# Mutating a minibinder against a Gcp-like domain-containing protein

The target is a Gcp-like domain-containing protein.

Target sequence: MRNYLLDIDTSNSKKTIVRIVERGKEKIRFEKENTYSSQIVLPLIDKALKTENLTMSEISEIHVNPGPGSFTGLRVGIAIVNVLGWLWHIKVNGTFKPVYPHYE

Starting binder sequence: DDAIIKKAIKQVKKIIKLLKSGKIDKALDEAEKALEEIKKVKDPKTIKTLKGILIILLFILSGFRDEAKVDKALKEVKKNPDKSKDIEDSLLNN

Computed backbone of the complex, before any changes:
Amino acid sequence: MRNYLLDIDTSNSKKTIVRIVERGKEKIRFEKENTYSSQIVLPLIDKALKTENLTMSEISEIHVNPGPGSFTGLRVGIAIVNVLGWLWHIKVNGTFKPVYPHYE
Amino acid sequence: DDAIIKKAIKQVKKIIKLLKSGKIDKALDEAEKALEEIKKVKDPKTIKTLKGILIILLFILSGFRDEAKVDKALKEVKKNPDKSKDIEDSLLNN
Repeated sequence: MRNYLLDIDTSNSKKTIVRIVERGKEKIRFEKENTYSSQIVLPLIDKALKTENLTMSEISEIHVNPGPGSFTGLRVGIAIVNVLGWLWHIKVNGTFKPVYPHYE
Repeated sequence: DDAIIKKAIKQVKKIIKLLKSGKIDKALDEAEKALEEIKKVKDPKTIKTLKGILIILLFILSGFRDEAKVDKALKEVKKNPDKSKDIEDSLLNN
């Protein structure tokens, strides 16, 4: 049964934030500095799920910050979330349609 | 269809090269194009292989840059599409 929201924010060019939310309350939050020389977004999601003993099958919705924010940070985060939404058939920002960024 | 799988593999190989050369916008344009094309596929067998390829795409979009491991992972997904978890684990451990 899907009871959790996965929340991803890459709008800040310097950091990525991943949260798991249950019924409007933050269960866990991880933040990490952005770098393209190291793998950060997907490992951070995996870490959050594993720490809460969850899998993607228990995620009922994905939220991603569509902006405003840095162009590259938003596009990368939204691309990842749109792929995840398709792979697991999960609504992103309330819809099965692609999310588009709102740039600065 | 085998042509669609081959195209998706070629696109992922192109995307990691673009990411490594700092051409982020072009890499993301190609990734969006790949996802839109993959979404149209209806054949369940083809979809299973394409899901594995998209897992690899997630890794490179998230910062994974080891081309040799990506090439190996793409070959393995094409050969054994049911083992996507093993591929995910291999990429995470590096």

Every structure and binding outcome here is a prediction, with no experimental measurement behind it.

## Asp29Asn + Leu35Met + Ser62Ala

Asp29Asn + Leu35Met + Ser62Ala is predicted to leave binding about the same, so the starting design remains the parent sequence. Asn29 reduces a salt bridge with target Arg75 to a hydrogen bond. Met35 keeps target Val83 and Trp86 but loses Asn82, while Ala62 stays against target Leu42 without serine's backbone hydrogen bond to Ile40. The surviving hydrophobic contacts may explain the tolerance.

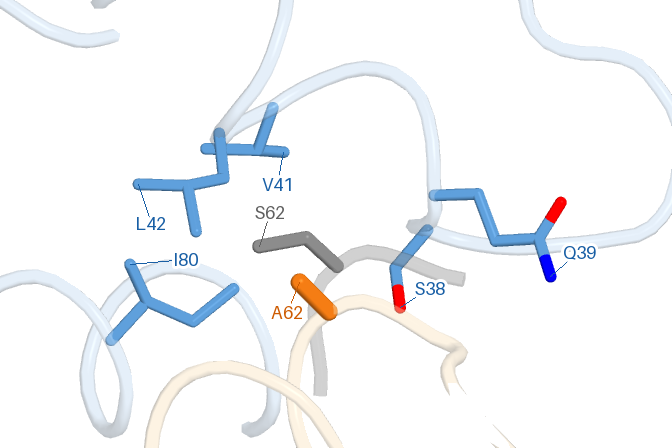
Ser62Ala, with the old side chain gray, the new one orange, and target residues including Gln39 and Leu42 blue. Throughout, dashed lines are the polar contacts of just the one model drawn; the text goes by what most predictions agree on, which may be fewer bonds.

## Glu32Gln

Glu32Gln is expected to make little difference to affinity and is not kept. The neutral amide gives up glutamate's salt bridge with target Arg75 and rests against Tyr100 instead. Binder Leu61 and Phe64 also lose their contacts with target Ile80 and Gln39, respectively. The new packing may offset these losses.

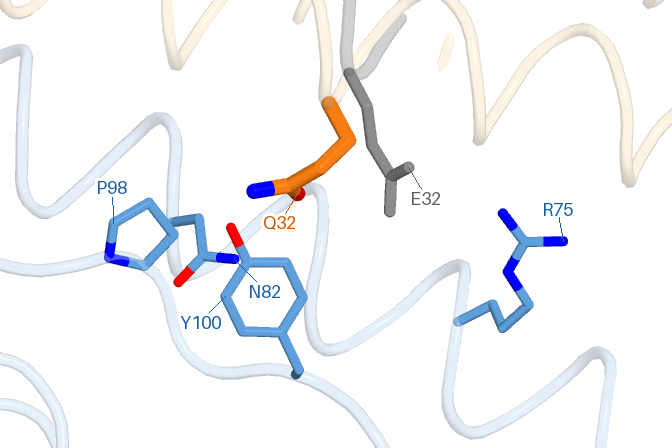
Glu32Gln with target Arg75, Asn82, Pro98 and Tyr100.

## Asp25Ile + Asp29Trp + Ile55Tyr + Phe64Asn

Asp25Ile + Asp29Trp + Ile55Tyr + Phe64Asn is predicted to diminish binding sharply and is discarded. In the parent sequence, both aspartates pair with target Arg75, Ile55 grazes target Leu87, and Phe64 meets target Gln39. The mutant cannot be placed reliably on the target. Removing negative charge beside the arginine is a plausible cause, though the other mutations may contribute.

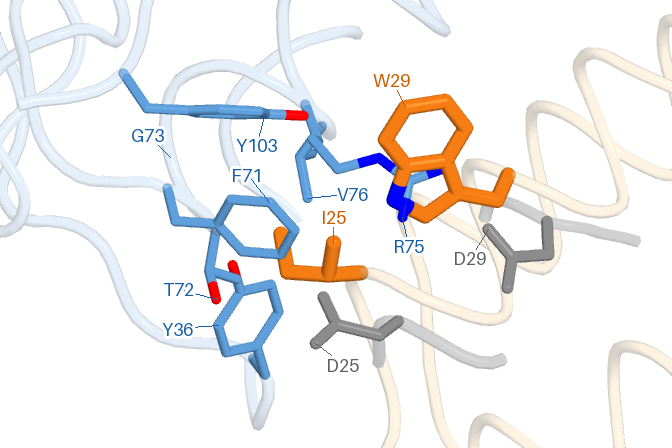
Asp25Ile + Asp29Trp overlaid on the parent's pose, with target Phe71, Thr72, Arg75 and Val76.

## Ser62Arg

Ser62Arg is predicted to boost binding greatly, and this mutant becomes the parent sequence. Serine's backbone hydrogen bond to target Ile40 goes, but arginine keeps the Leu42 contact and adds a salt bridge to target Asp46. Its long aliphatic stem and charged tip seem suited to a hydrophobic patch bordered by an acid. Neighbouring contacts shift too: binder Leu58 trades target Ile80 for Leu42, and binder Leu61 gains a backbone hydrogen bond to target Ser38.

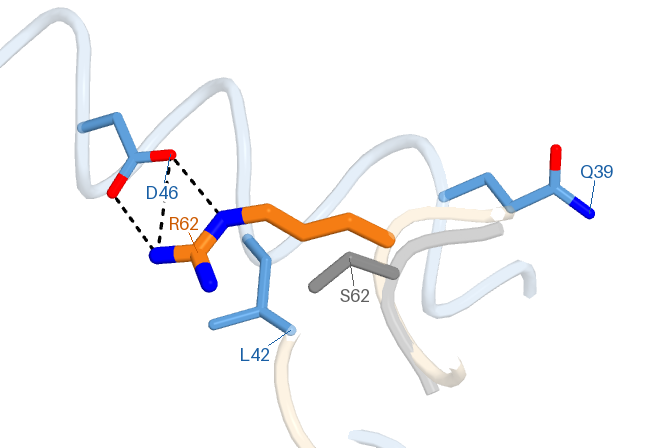
Ser62Arg with target Gln39, Leu42 and Asp46, the old binder overlaid on the new pose.

## Ile24Val

The Ile24Val mutant is expected to be a weaker binder and is dropped. Valine is one carbon smaller, but both side chains only brush target Thr72, so the contacts do not explain the loss.

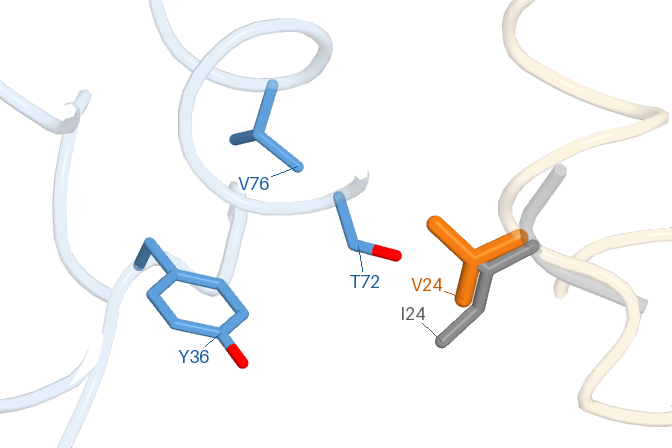
Ile24Val with target Tyr36, Thr72 and Val76.

## Lys39Met + Leu54Met + Ile60Ala + Leu92Phe

Lys39Met + Leu54Met + Ile60Ala + Leu92Phe is expected to enhance affinity, and all four mutations are carried forward. Leu92, in the binder's fifth helix, has no lasting target contact, whereas Phe92 lies against target Leu42, Asp46, Met56 and Trp88, with a backbone hydrogen bond to Lys50. Met39 adds target Pro98 to its Trp86 contact, Met54 keeps target Val83 and Trp86 but loses Leu87, and position 60 stays off the interface. Burial of the new aromatic ring is the likeliest benefit, but this mutant does not isolate it.

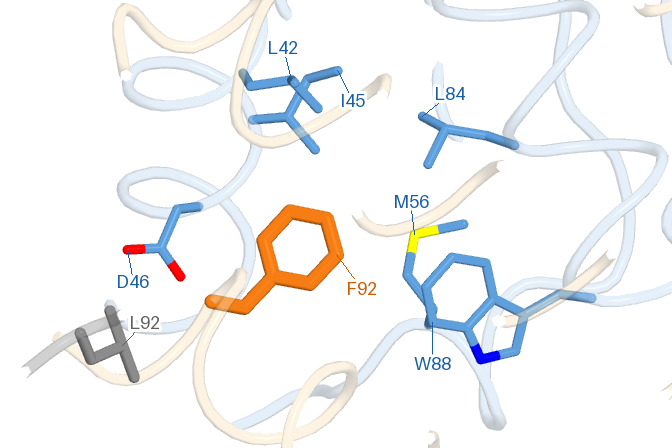
Leu92Phe with target Leu42, Asp46, Met56 and Trp88, the old binder overlaid on the new pose.

## Leu28Tyr + Glu32Pro + Glu36Thr + Leu58Val

With Leu28Tyr + Glu32Pro + Glu36Thr + Leu58Val, the design is expected to be a much weaker binder, and the parent sequence stands. Pro32 loses target Arg75 and Tyr100, and Thr36 loses glutamate's hydrogen bond to that tyrosine. Tyr28 gains a hydrogen bond to target Ser38, while Val58 retains leucine's partners. Proline lacks a backbone amide hydrogen, so it may also disturb the binder's second helix, which carries much of the interface.

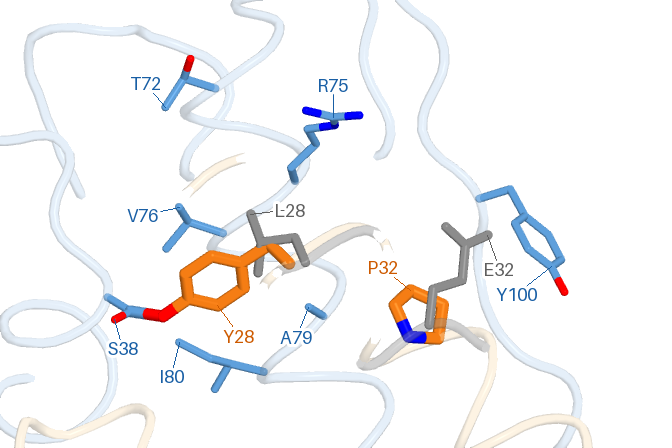
Leu28Tyr + Glu32Pro with target Ser38, Arg75, Val76 and Tyr100.

## Asp2Leu + Glu32Gln + Arg65Tyr

Asp2Leu + Glu32Gln + Arg65Tyr is expected to reduce affinity and is set aside. Gln32 exchanges the salt bridge with target Arg75 for glancing contacts around Asn82 and Tyr100. Tyr65 loses arginine's faint contact with target Ser38 and Gln39, and position 2 remains off the interface. An uncompensated salt bridge loss could matter, although Glu32Gln alone was neutral in the starting design.

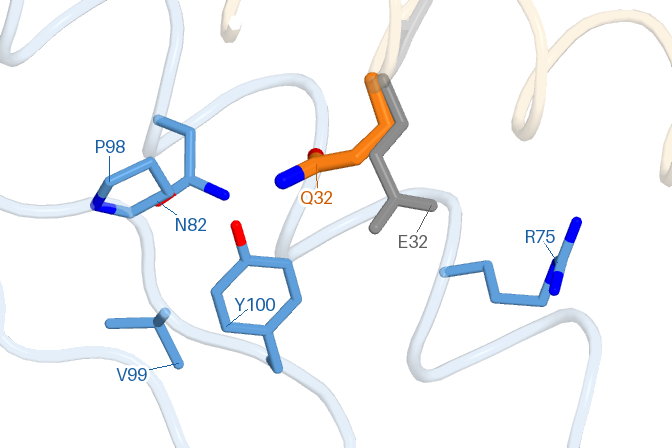
Glu32Gln with target Arg75, Asn82, Val99 and Tyr100.

## Glu36Asn + Lys51Tyr + Leu61Tyr

Glu36Asn + Lys51Tyr + Leu61Tyr is predicted to diminish binding severely and is rejected. In the parent sequence, Glu36 hydrogen-bonds to target Tyr100, Lys51 lies along target Trp86 and Leu87, and Leu61 meets target Ser38 and Ile80. No dependable arrangement emerges for the mutant. The rigid tyrosine rings may crowd the interface, and asparagine may lack glutamate's reach.

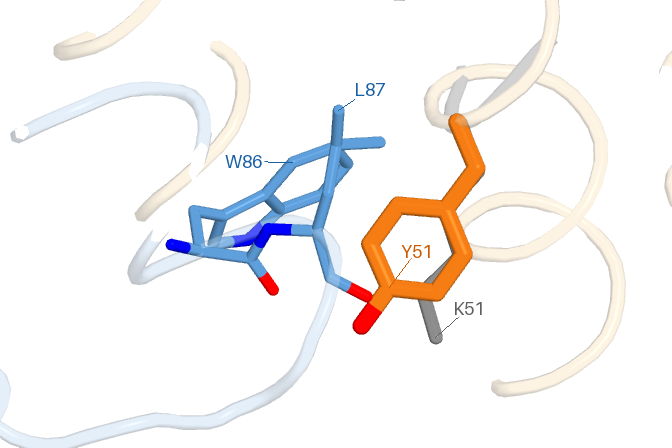
Lys51Tyr overlaid on the parent's pose, with target Trp86 and Leu87.

## Glu32Gln in the current parent sequence

On its own, Glu32Gln is again predicted to leave binding essentially unchanged, and it is not adopted. Gln32 keeps target Tyr100 and swaps the Arg75 salt bridge for a hydrogen bond to Asn82, apparently an even trade. Binder Arg65 and Phe92 also pick up contacts. This suggests that the loss with Asp2Leu + Glu32Gln + Arg65Tyr involves at least one of the other two mutations.

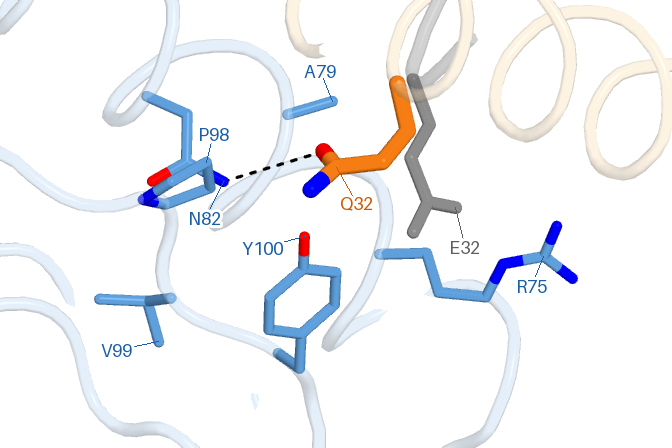
Glu32Gln with target Arg75, Ala79, Asn82 and Tyr100.

## Ala31Val + Glu32Gln + Ile38Val

The Ala31Val + Glu32Gln + Ile38Val mutant is expected to be a stronger binder and takes over as the parent sequence. Gln32 leaves target Arg75 and hydrogen-bonds to both Asn82 and the backbone of Val99, a role that suits an amide able to donate and accept. Val31 comes within light contact of target Ala79 and Val83, and Val38 retains target Trp86. Since glutamine alone is neutral, the valines appear to matter, perhaps by adjusting how the helix sits.

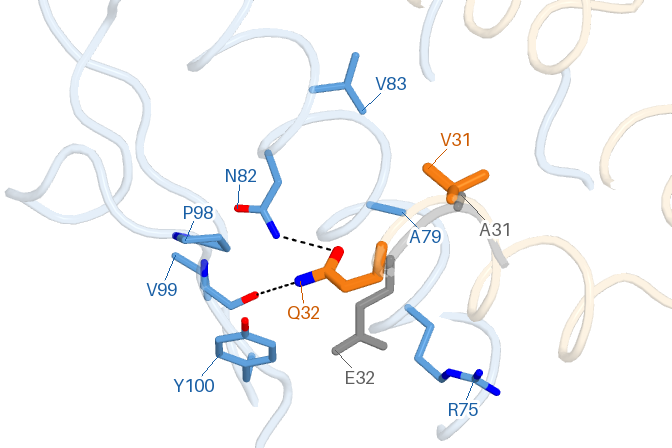
Ala31Val + Glu32Gln with target Ala79, Asn82, Val83 and Val99.

## Asp29Ile + Leu61Ile + Phe92Asp

Asp29Ile + Leu61Ile + Phe92Asp is predicted to diminish binding and is not retained. Asp92 loses the entire patch that phenylalanine covers, including target Leu42, Met56 and Trp88, as might be expected of a small charged group facing a mostly nonpolar surface. Ile29 touches target Arg75 but cannot form a salt bridge. Ile61 exchanges the backbone hydrogen bond to target Ser38 for contact with Leu42 and Ile80. Any of these changes could contribute.

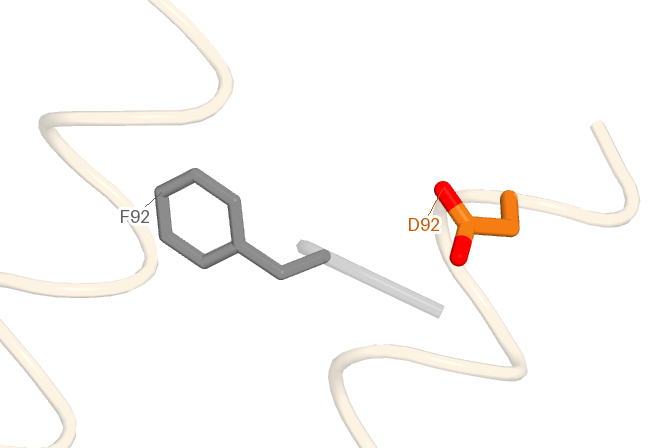
Phe92Asp, the old binder overlaid on the new pose, with no target residue close enough to draw.

## Glu36Gln + Lys51Gln + Met54Arg

Glu36Gln + Lys51Gln + Met54Arg is expected to reduce affinity greatly, so the parent sequence stays. The original residues engage target Tyr100 and the hydrophobic group of Val83, Trp86 and Leu87, but the mutant's placement is too uncertain to assign contacts. Arg54 is a reasonable suspect, because burying a charge against nonpolar side chains is costly.

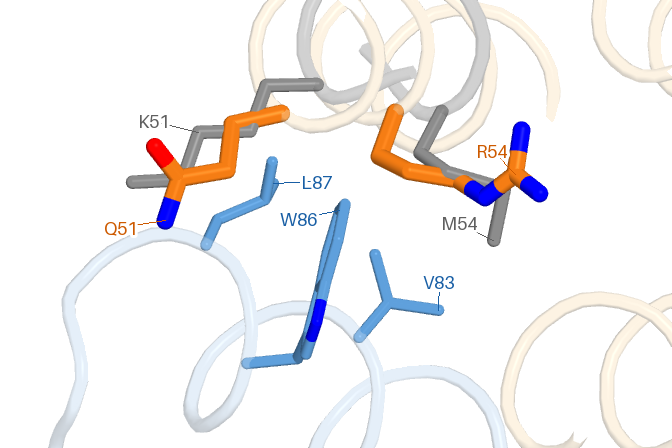
Lys51Gln + Met54Arg with target Val83, Trp86 and Leu87.

## Ser21Lys + Leu57Ala + Phe59Leu + Ile87Leu

Ser21Lys + Leu57Ala + Phe59Leu + Ile87Leu is predicted to boost binding, and all four mutations join the parent sequence. None of these binder positions holds a persistent target contact before or after, so the effect is presumably indirect, perhaps through repacking of the helices. Binder Leu58 trades target Leu42 and Leu87 for Ile80 and Leu84, and binder Leu91 reaches target Trp88. Binder Arg62 loses its salt bridge to target Asp46, suggesting that this pairing is dispensable here.

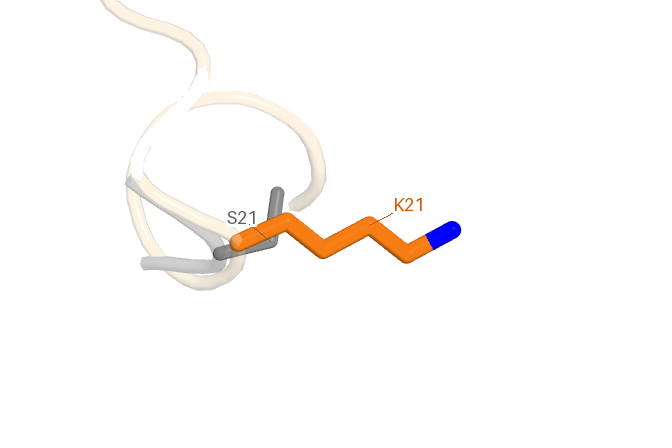
Ser21Lys, with no target residue near enough to show.

## Leu50Asp + Leu61Val + Arg62Tyr

Leu50Asp + Leu61Val + Arg62Tyr is expected to give a far weaker binder and is discarded. In the parent sequence, Arg62 rests on target Leu42 and Pro43, while Leu50 and Leu61 only skim the target. The mutant has no trustworthy bound model. Tyrosine may fit poorly in place of flexible arginine, and Asp50 may bring an unwelcome charge near target Trp86.

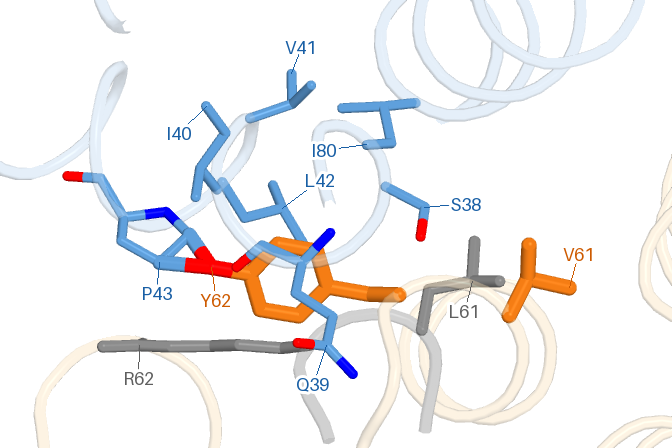
Leu61Val + Arg62Tyr with target Ser38, Leu42, Pro43 and Ile80.

## Glu36Asp + Met39Phe + Lys51Glu + Met54Tyr

Together, Glu36Asp + Met39Phe + Lys51Glu + Met54Tyr are predicted to diminish binding steeply, and none is kept. Asp36 still bonds to target Tyr100, and Phe39 adds target Phe96 and Lys97. However, Glu51 loses lysine's hydrogen bond to the backbone of target Leu87, Tyr54 loses target Val83, and binder Gln32 loses its hydrogen bonds. Bulkier rings around target Trp86 may displace their neighbours, so extra contacts at one position can mislead.

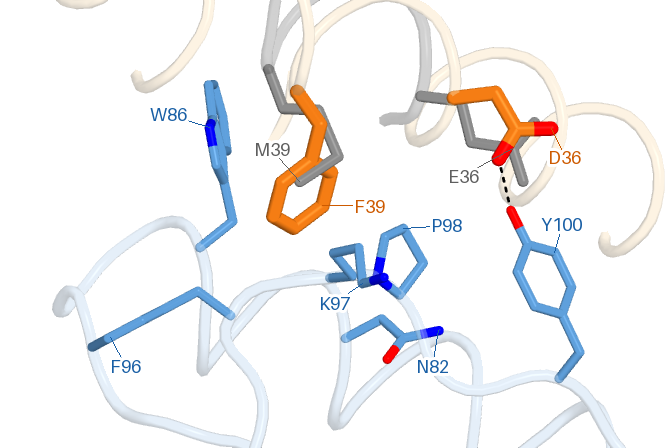
Glu36Asp + Met39Phe with target Trp86, Phe96, Pro98 and Tyr100.

## Arg65Tyr

Arg65Tyr is expected to leave affinity much as it is, and the parent sequence is unchanged. Either residue in this binder loop only grazes target Gln39, consistent with a peripheral role. Elsewhere, binder Leu61 gains a backbone hydrogen bond with that glutamine, and binder Ile24 loses its packing against target Thr72.

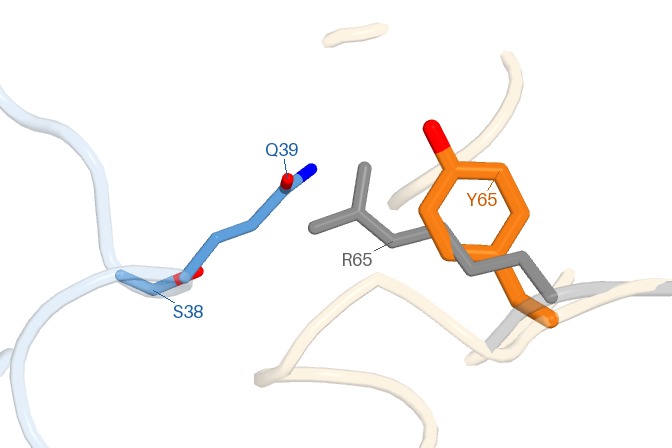
Arg65Tyr with target Ser38 and Gln39.

## Ile24Val + Val31Ala + Gln32Glu + Glu88Tyr

Ile24Val + Val31Ala + Gln32Glu + Glu88Tyr is expected to reduce affinity and is dropped. Glu32 regains the salt bridge to target Arg75 but forfeits the hydrogen bonds to Asn82 and Val99. Binder Asp25 loses its own bridge, so the acids may compete for the arginine. The smaller Val24 and Ala31 lose their predecessors' contacts, and Tyr88 adds target Leu87 to its Trp88 contact. Ile24Val, unfavorable alone earlier, may share the blame.

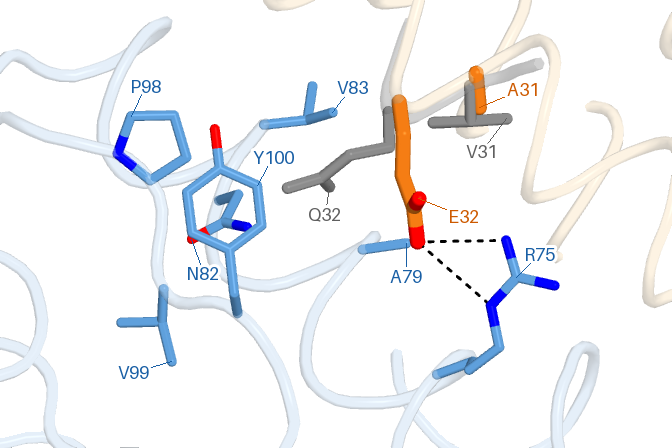
Val31Ala + Gln32Glu with target Arg75, Asn82, Val83 and Val99.

## The final design and what the target favors

The best design is the parent sequence established by Ser21Lys + Leu57Ala + Phe59Leu + Ile87Leu. It also carries Ser62Arg, Lys39Met + Leu54Met + Ile60Ala + Leu92Phe, and Ala31Val + Glu32Gln + Ile38Val. It is expected to be a much stronger binder than the starting design, and its interface is modelled with confidence.

Final binder sequence: DDAIIKKAIKQVKKIIKLLKKGKIDKALDEVQKALEEVMKVKDPKTIKTLKGIMIIALLALRGFRDEAKVDKALKEVKKNPDKSKDLEDSLFNN

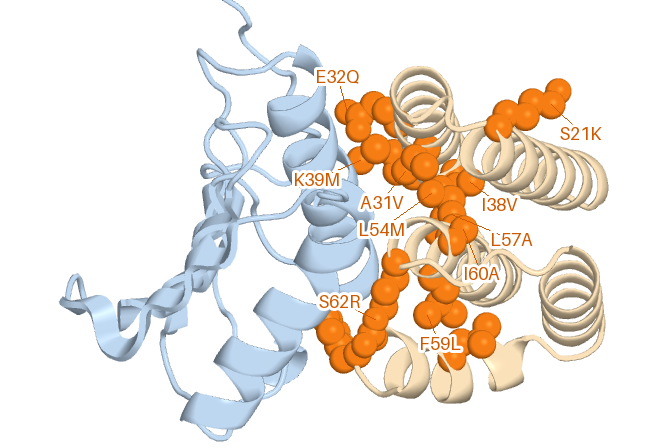
The final complex, with the target pale blue, the binder pale orange, and side chains that differ from the start as orange spheres.

The predictions favor aliphatic or flexible side chains over the target's hydrophobic helix face of Ile80, Val83, Leu84, Trp86 and Leu87. Binder Leu35, Val38, Met39, Met54, Ile55, Leu58 and the stem of Lys51 supply them. Around target Leu42 and Trp88, they favor arginine at binder position 62, the only gain traced to a single mutation, and probably an aromatic ring at 92.

At the polar sites, they favor acids at binder positions 25 and 29 facing target Arg75, with isoleucine kept at 24, and a hydrogen bond acceptor at 36 for target Tyr100. Glutamine at 32 suits target Asn82 and Val99, though a predicted gain appears only alongside the valines at 31 and 38.

The changes to avoid are inferred from combined mutants and so are less certain. They are hydrophobic replacements for the binder's acids at 25 and 29, proline within its second helix, new charges at 50, 54 or 92, and tyrosine at 51, 54, 61 or 62.